The surface this binder covers is built from a helix, nearby strand residues and several loops, including one near the target's N-terminus. The target is a bacterial isochorismatase-like domain-containing protein, and the binder is a 63-residue minibinder with two helices.

Target sequence: MAKNDQQSFPDIAANAVLLVDVINDLEFEGGKAILEHALPMAERLAALKAKAREAAVPIIYLNDNFGQWRSDFRAVVEQNVNGDVRGQPIAQRLQPESEDYFVLKPKHSGFFGTTLETLLRFLQTRRLVIGGLTTDMCVHFTAMDAYLRDYKVHIPCDGSAASSPAIHEQAIRYMARQLKADTAPVSDVDFP

Starting binder: NRERRRRYRKLLPYLESEIRKLAAFRENLKRAGRPESEVRFVEFQIAFLKKLYDKMLAAYRAA

Predicted complex (target, then binder):
Amino acid sequence: MAKNDQQSFPDIAANAVLLVDVINDLEFEGGKAILEHALPMAERLAALKAKAREAAVPIIYLNDNFGQWRSDFRAVVEQNVNGDVRGQPIAQRLQPESEDYFVLKPKHSGFFGTTLETLLRFLQTRRLVIGGLTTDMCVHFTAMDAYLRDYKVHIPCDGSAASSPAIHEQAIRYMARQLKADTAPVSDVDFP
Amino acid sequence: NRERRRRYRKLLPYLESEIRKLAAFRENLKRAGRPESEVRFVEFQIAFLKKLYDKMLAAYRAA
């Protein structure tokens, strides 16, 4: 890896942004419903990425492999960014950059069976801003594992999406109550 | 500096242990005849941690 991998990632980062399953072809059953709500989410997450980049906050993609293990993560990204797939607009808007971390996950939580916790220990991260797909599943499971590990959790109410607004809003309320998550919108996310 | 060196001194053995555990798990998957996709997933994780280890080791030696 070239020196560019290091320029925007300090060795210590109190905050990190987790983008859950945003590189996603959405070709599965239910993907159409998710896409409709994920398009506004993608704009908000692009704004979040810009804030994080400006503040040198690391951005970590937590992405299901979708059974595609023949090539590295760049092939998964290429297939979704340039392929004729339902999720292409999301993947194009949120395309990973060279300084971003890409972590593949076997299950719903980005912590379960992955290298995420090891990376966060390396960065000495204490607070996680989590967005992506879906609010009630992989975002929820990841936030739960973060809470159990004593991370401060912020799940912007407009930074994730589910198959319907009702499902999304219920999941946001649940996490705010049970995980003590900050749910202020992306516009209110601050990196001091 | 000293804090950076102290931090890496604690984290390097932790990374070595995690890599060793994953390598053993990879071999167990192979012996059990698990699908190649599962083996490749673990290999991706090993590669990820090795890269992190190398970066940390280089920084530790420079401190």

Every structure here is computed, so each effect on binding is a prediction rather than a measurement. Each design is made from, and compared with, the best one so far, called the incumbent.

## Design 1: F48Y

In what direction, if any, does F48Y move binding?

Prediction: Downward. The substitution adds a hydroxyl to a ring on the binder's second helix. Neither version settles into a reliable position on the target, so contacts cannot explain the drop.

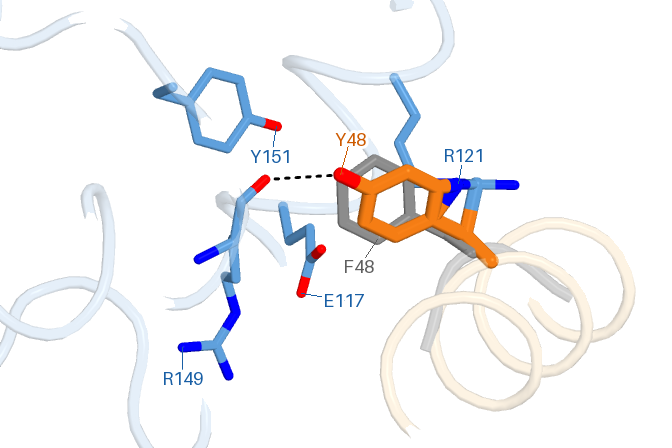
F48Y near target E117, R121, R149 and Y151, with the old binder laid onto the new pose (old side chain gray, new orange, target residues blue). Each close-up shows one of several predicted models, with close polar atoms joined by dashes; the text counts only contacts that most of the models share.

## Design 2: L49V

What does L49V do to binding?

Prediction: It strengthens binding greatly, and this design becomes the incumbent. The binder now has a well-defined placement, with V49, on its second helix, against target T115 and T118. Valine is shorter than leucine and may let the helices sit closer together.

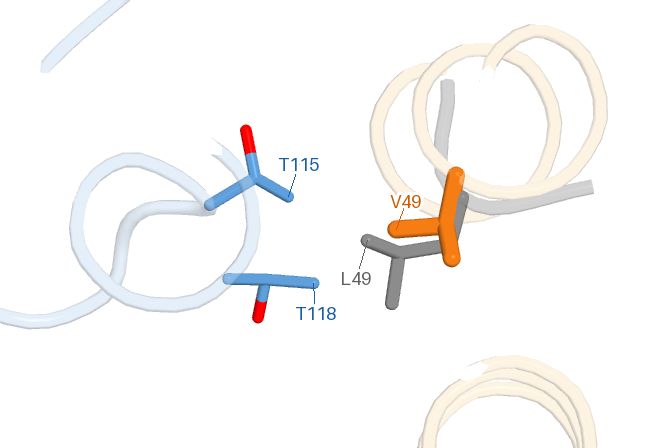
L49V beside target T115 and T118.

## Design 3: L52Q

Is L52Q worth making?

Prediction: Probably not; binding falls sharply. On the second helix, L52 rests against target L119 and F122, whereas the glutamine variant cannot be placed reliably. A polar amide is probably a poor partner for this greasy patch.

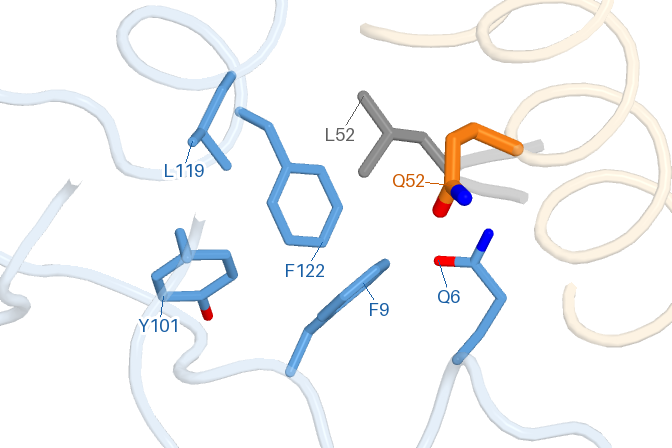
L52Q with target F9, Y101, L119 and F122.

## Design 4: R7W/L11V/Q45N

Is binding gained or reduced with R7W/L11V/Q45N?

Prediction: Greatly reduced, and the binder's placement becomes uncertain. In the incumbent, first-helix R7 meets target I12 and L11 grazes target F122. Second-helix Q45 lies against target T115 and hydrogen-bonds to the backbone of target G113. Asparagine may be too short for that bond, but any of the substitutions could be responsible.

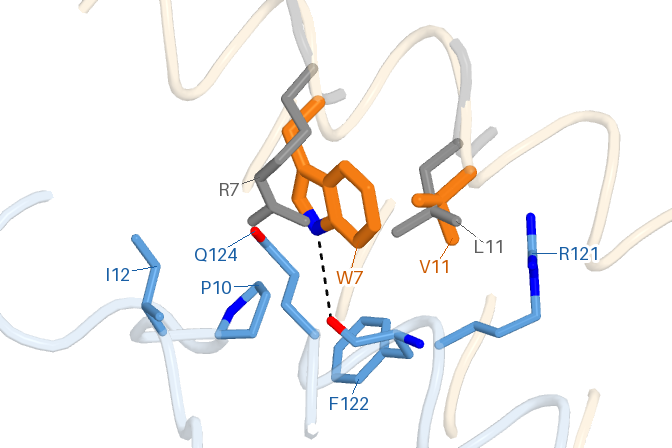
R7W and L11V near target I12, F122 and Q124.

## Design 5: Y14E/R40N/A59W

Which way, if any, does Y14E/R40N/A59W shift binding?

Prediction: Downward. On the first helix, E14 trades tyrosine's packing against target T118 and R121 for a salt bridge to that arginine. On the second, N40 newly reaches target R70, and W59 touches target F9 as alanine does. Binder R4 gains target I12, while binder M56 loses target P10. The salt bridge may not repay the lost packing, though its effect is not isolated.

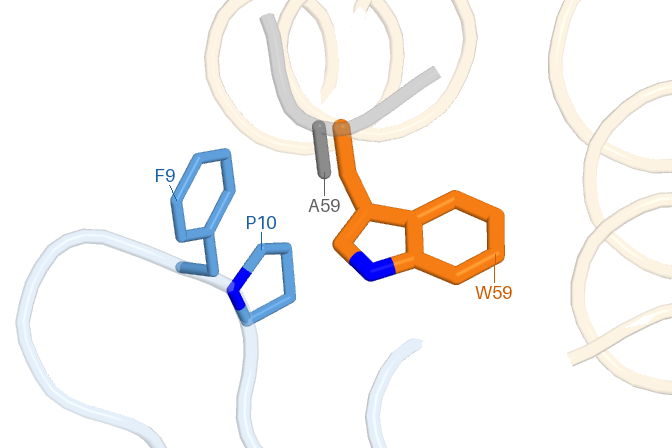
A59W beside target F9 and P10.

## Design 6: F25K

How does F25K affect binding?

Prediction: It strengthens binding, and K25 is carried forward. Neither side chain at this first-helix position keeps contact with the target, and binder A59 loses target F9, so the contacts do not explain the gain. Lysine may simply suit a position away from the interface.

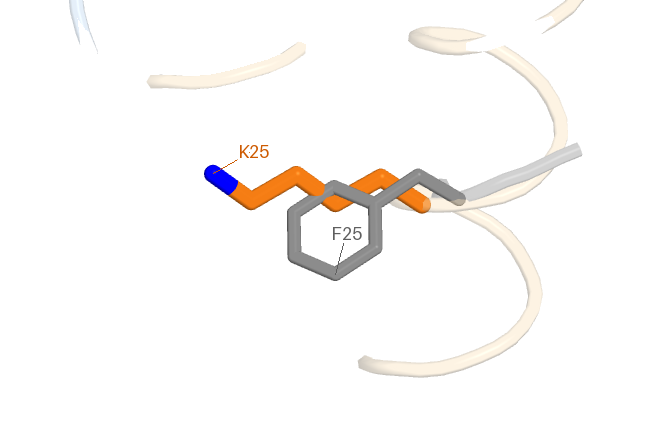
F25K, with no target residue close enough to draw.

## Design 7: F48M

Would F48M be worthwhile?

Prediction: Probably not; binding falls. Second-helix F48 lies against target V103, T115 and L119, and methionine keeps only T115 and L119. A broad, rigid ring seems to cover this surface better than a flexible chain.

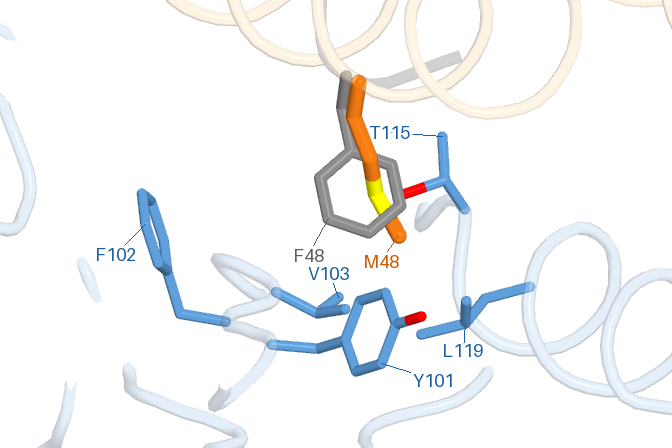
F48M with target Y101, V103, T115 and L119.

## Design 8: R7M/F44D/M56T

Does R7M/F44D/M56T gain or lose binding?

Prediction: It gains, and all three substitutions join the incumbent. M7 gives up arginine's hydrogen bonds to the backbone of target D11 and F122, keeps target Q124 and adds target I12. On the second helix, D44 replaces ring packing against target D72, F73 and L104 with a hydrogen bond to target S71. T56 only brushes target F122, where methionine makes fuller contact.

Elsewhere, binder S37 picks up target W69, binder L52 adds target T118, and binder F48 loses target V103. No single substitution can take the credit.

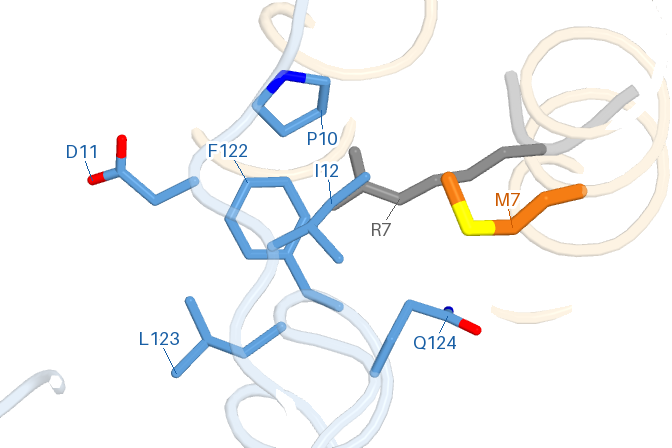
R7M among target D11, I12, F122 and Q124.

## Design 9: A58M

In what direction, if any, does A58M move binding?

Prediction: No direction; it stays about level, and the incumbent stands. Neither residue at this second-helix position engages the target steadily, so the longer chain probably has nothing to add.

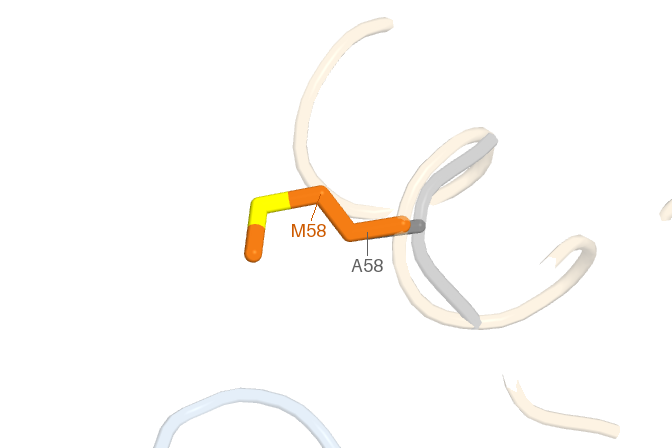
A58M, with no target residue within drawing range.

## Design 10: L52W

What does L52W do to binding?

Prediction: It weakens binding severely. L52 nestles among target T118, L119 and F122, but with tryptophan no dependable complex emerges. The double ring is probably too bulky for the space.

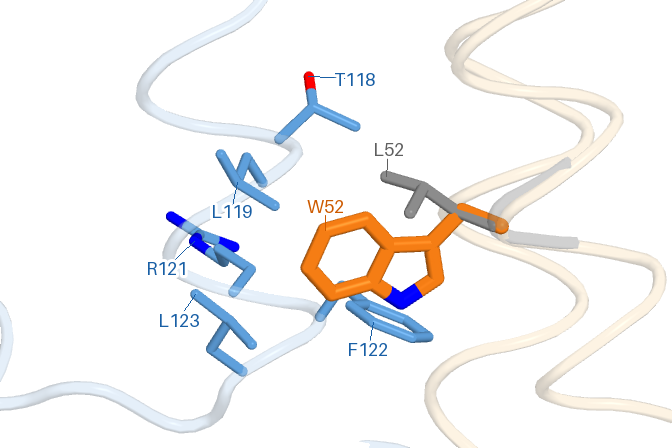
L52W laid onto the earlier design's pose, near target T118, L119 and F122.

## Design 11: R4K/M7E/L52F

Is R4K/M7E/L52F worth a try?

Prediction: Probably not; binding drops steeply. On the first helix, K4 loses arginine's contact with target F9, and E7 loses methionine's with target I12 and Q124. F52 keeps target L119 and F122 but leaves target T118, and binder E18 loses both its hydrogen bond and its packing there. The ring may push the helices apart, though the first-helix substitutions could matter as much.

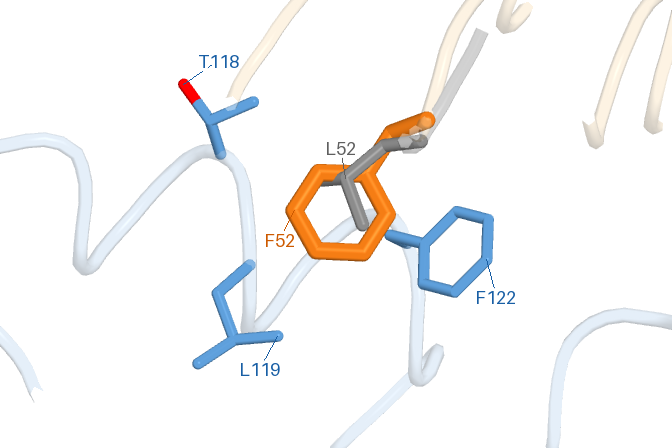
L52F beside target T118, L119 and F122.

## Design 12: L52I

Is binding gained or reduced with L52I?

Prediction: Reduced, by a lot. Isoleucine keeps target T118 and F122 but swaps target L119 for F9, which binder K55 also reaches. Binder M7 loses target I12, while Y14's packing and E18's hydrogen bond to target T118 disappear. Isoleucine matches leucine in size, so its branch nearer the backbone is the likely trouble.

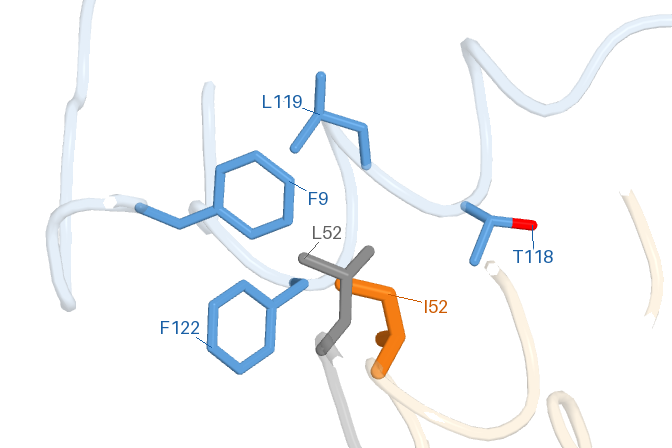
L52I with target F9, T118, L119 and F122.

## Design 13: Y8W/Y14W/S37L

Which way, if any, does Y8W/Y14W/S37L move binding?

Prediction: Downward. First-helix W8 keeps target P10 but loses F9, W14 retains target T118 and R121, and second-helix L37 meets target R70 in place of W69. Binder M7 also parts from target I12, and binder E18 from target T118. The larger rings may unsettle the first helix, but the three effects cannot be separated.

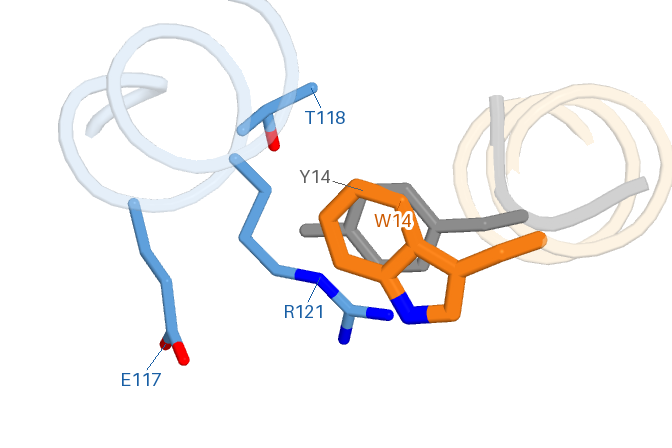
Y14W near target E117, T118 and R121.

## Design 14: L52M

What effect does L52M have on binding?

Prediction: Nothing notable; binding holds steady and leucine stays. Methionine reaches the same target residues, T118, L119 and F122. Being nonpolar, flexible and similar in size, it can plausibly mimic leucine where glutamine, tryptophan and isoleucine cannot.

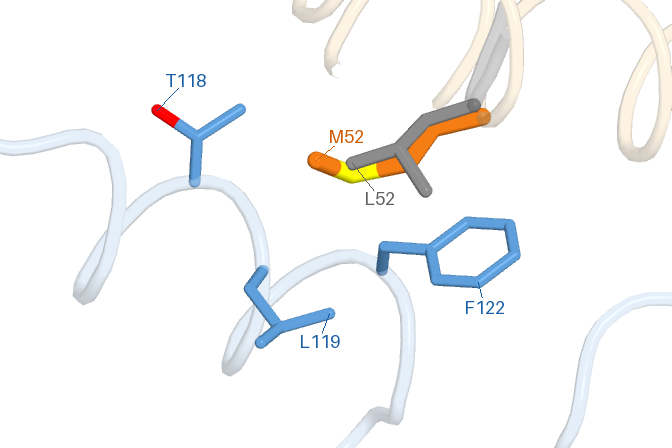
L52M beside target T118, L119 and F122.

## Design 15: R4K/Y14R/S37R

Is there a case for R4K/Y14R/S37R?

Prediction: Probably not; binding falls a long way. R14 replaces tyrosine's packing against target T118 and R121 with a positive charge close to that arginine. K4 loses target F9, while R37 keeps target W69. Binder K55 gains target F9, but binder M7 and A59 lose target I12 and P10, respectively. Charge repulsion is a plausible contributor, though it is not tested alone.

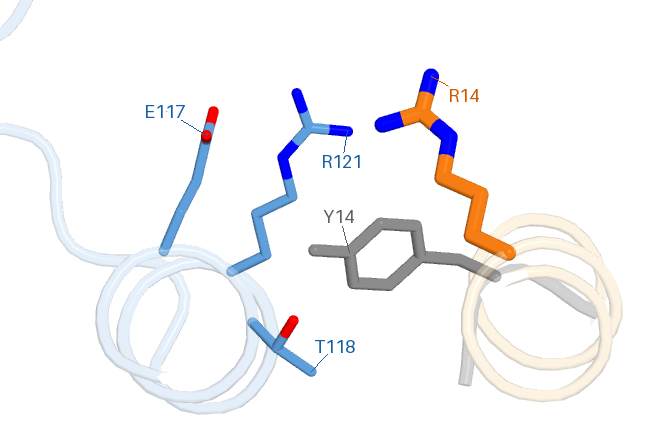
Y14R near target E117, T118 and R121.

## Design 16: D44V

Does D44V raise or lower binding?

Prediction: Neither; it is about unchanged, so D44 remains. Valine loses the hydrogen bond to target S71 and makes no lasting contact in its place, which suggests the bond contributes little.

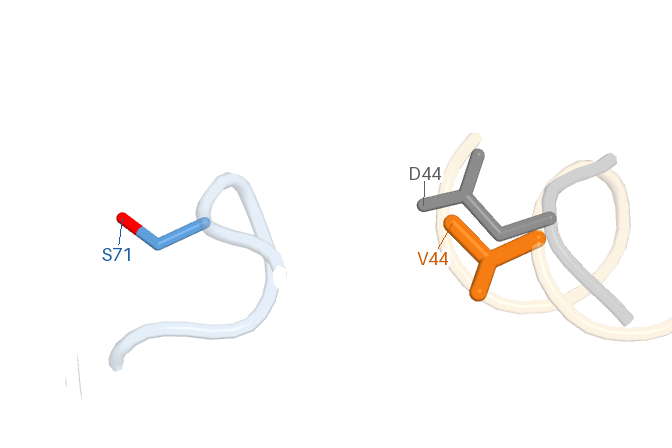
D44V near target S71.

## Design 17: S37G

In what direction, if any, does S37G move binding?

Prediction: None to speak of, and S37 is kept. Serine rests against target W69, while glycine only skims it. This loop contact appears to be dispensable.

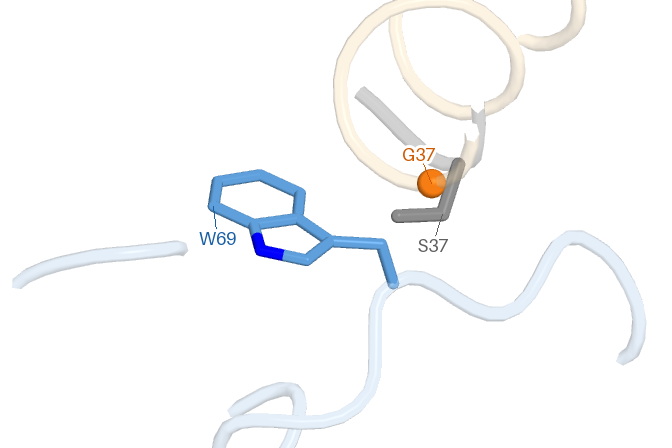
S37G beside target W69.

## What this target wants

The best design overall is Design 8, which carries R7M/F25K/F44D/L49V/M56T. It has a confidently modeled interface and is predicted to bind far better than the start.

Final binder: NRERRRMYRKLLPYLESEIRKLAAKRENLKRAGRPESEVRFVEDQIAFVKKLYDKTLAAYRAA

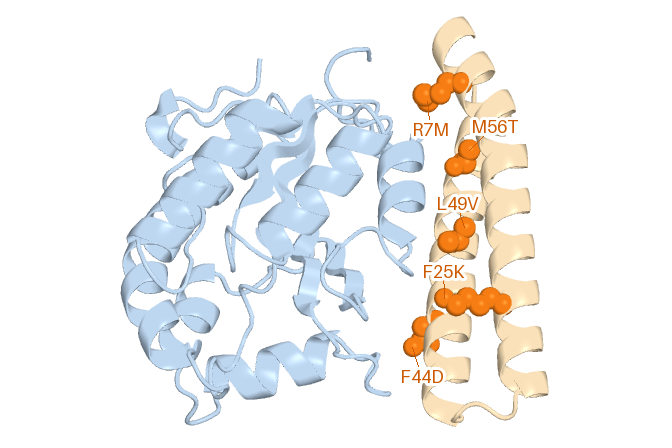
The whole final complex, with the target pale blue, the binder pale orange and side chains that differ from the start as orange spheres.

The predictions favor a close, mostly nonpolar fit between the binder's second helix and target T115, T118, L119 and F122. That means phenylalanine at binder position 48, compact valine at 49, and leucine or methionine at 52. Alongside them, binder Q45 hydrogen-bonds to the backbone of target G113, and binder F41, never varied, covers target L104 and P106.

On the binder's first helix, the favored arrangement has R4, M7 and Y8 against the target's N-terminal loop, Y14 across target T118 and R121, and E18 hydrogen-bonded to target T118. None of these is tested alone. Lysine is preferred to phenylalanine at binder position 25, while positions 37, 44 and 58 tolerate the single substitutions tried.

The predictions argue most strongly against leucine at binder position 49 and polar, oversized or beta-branched side chains at 52. They also disfavor tyrosine or methionine at 48 and, more tentatively, a positive charge facing target R121.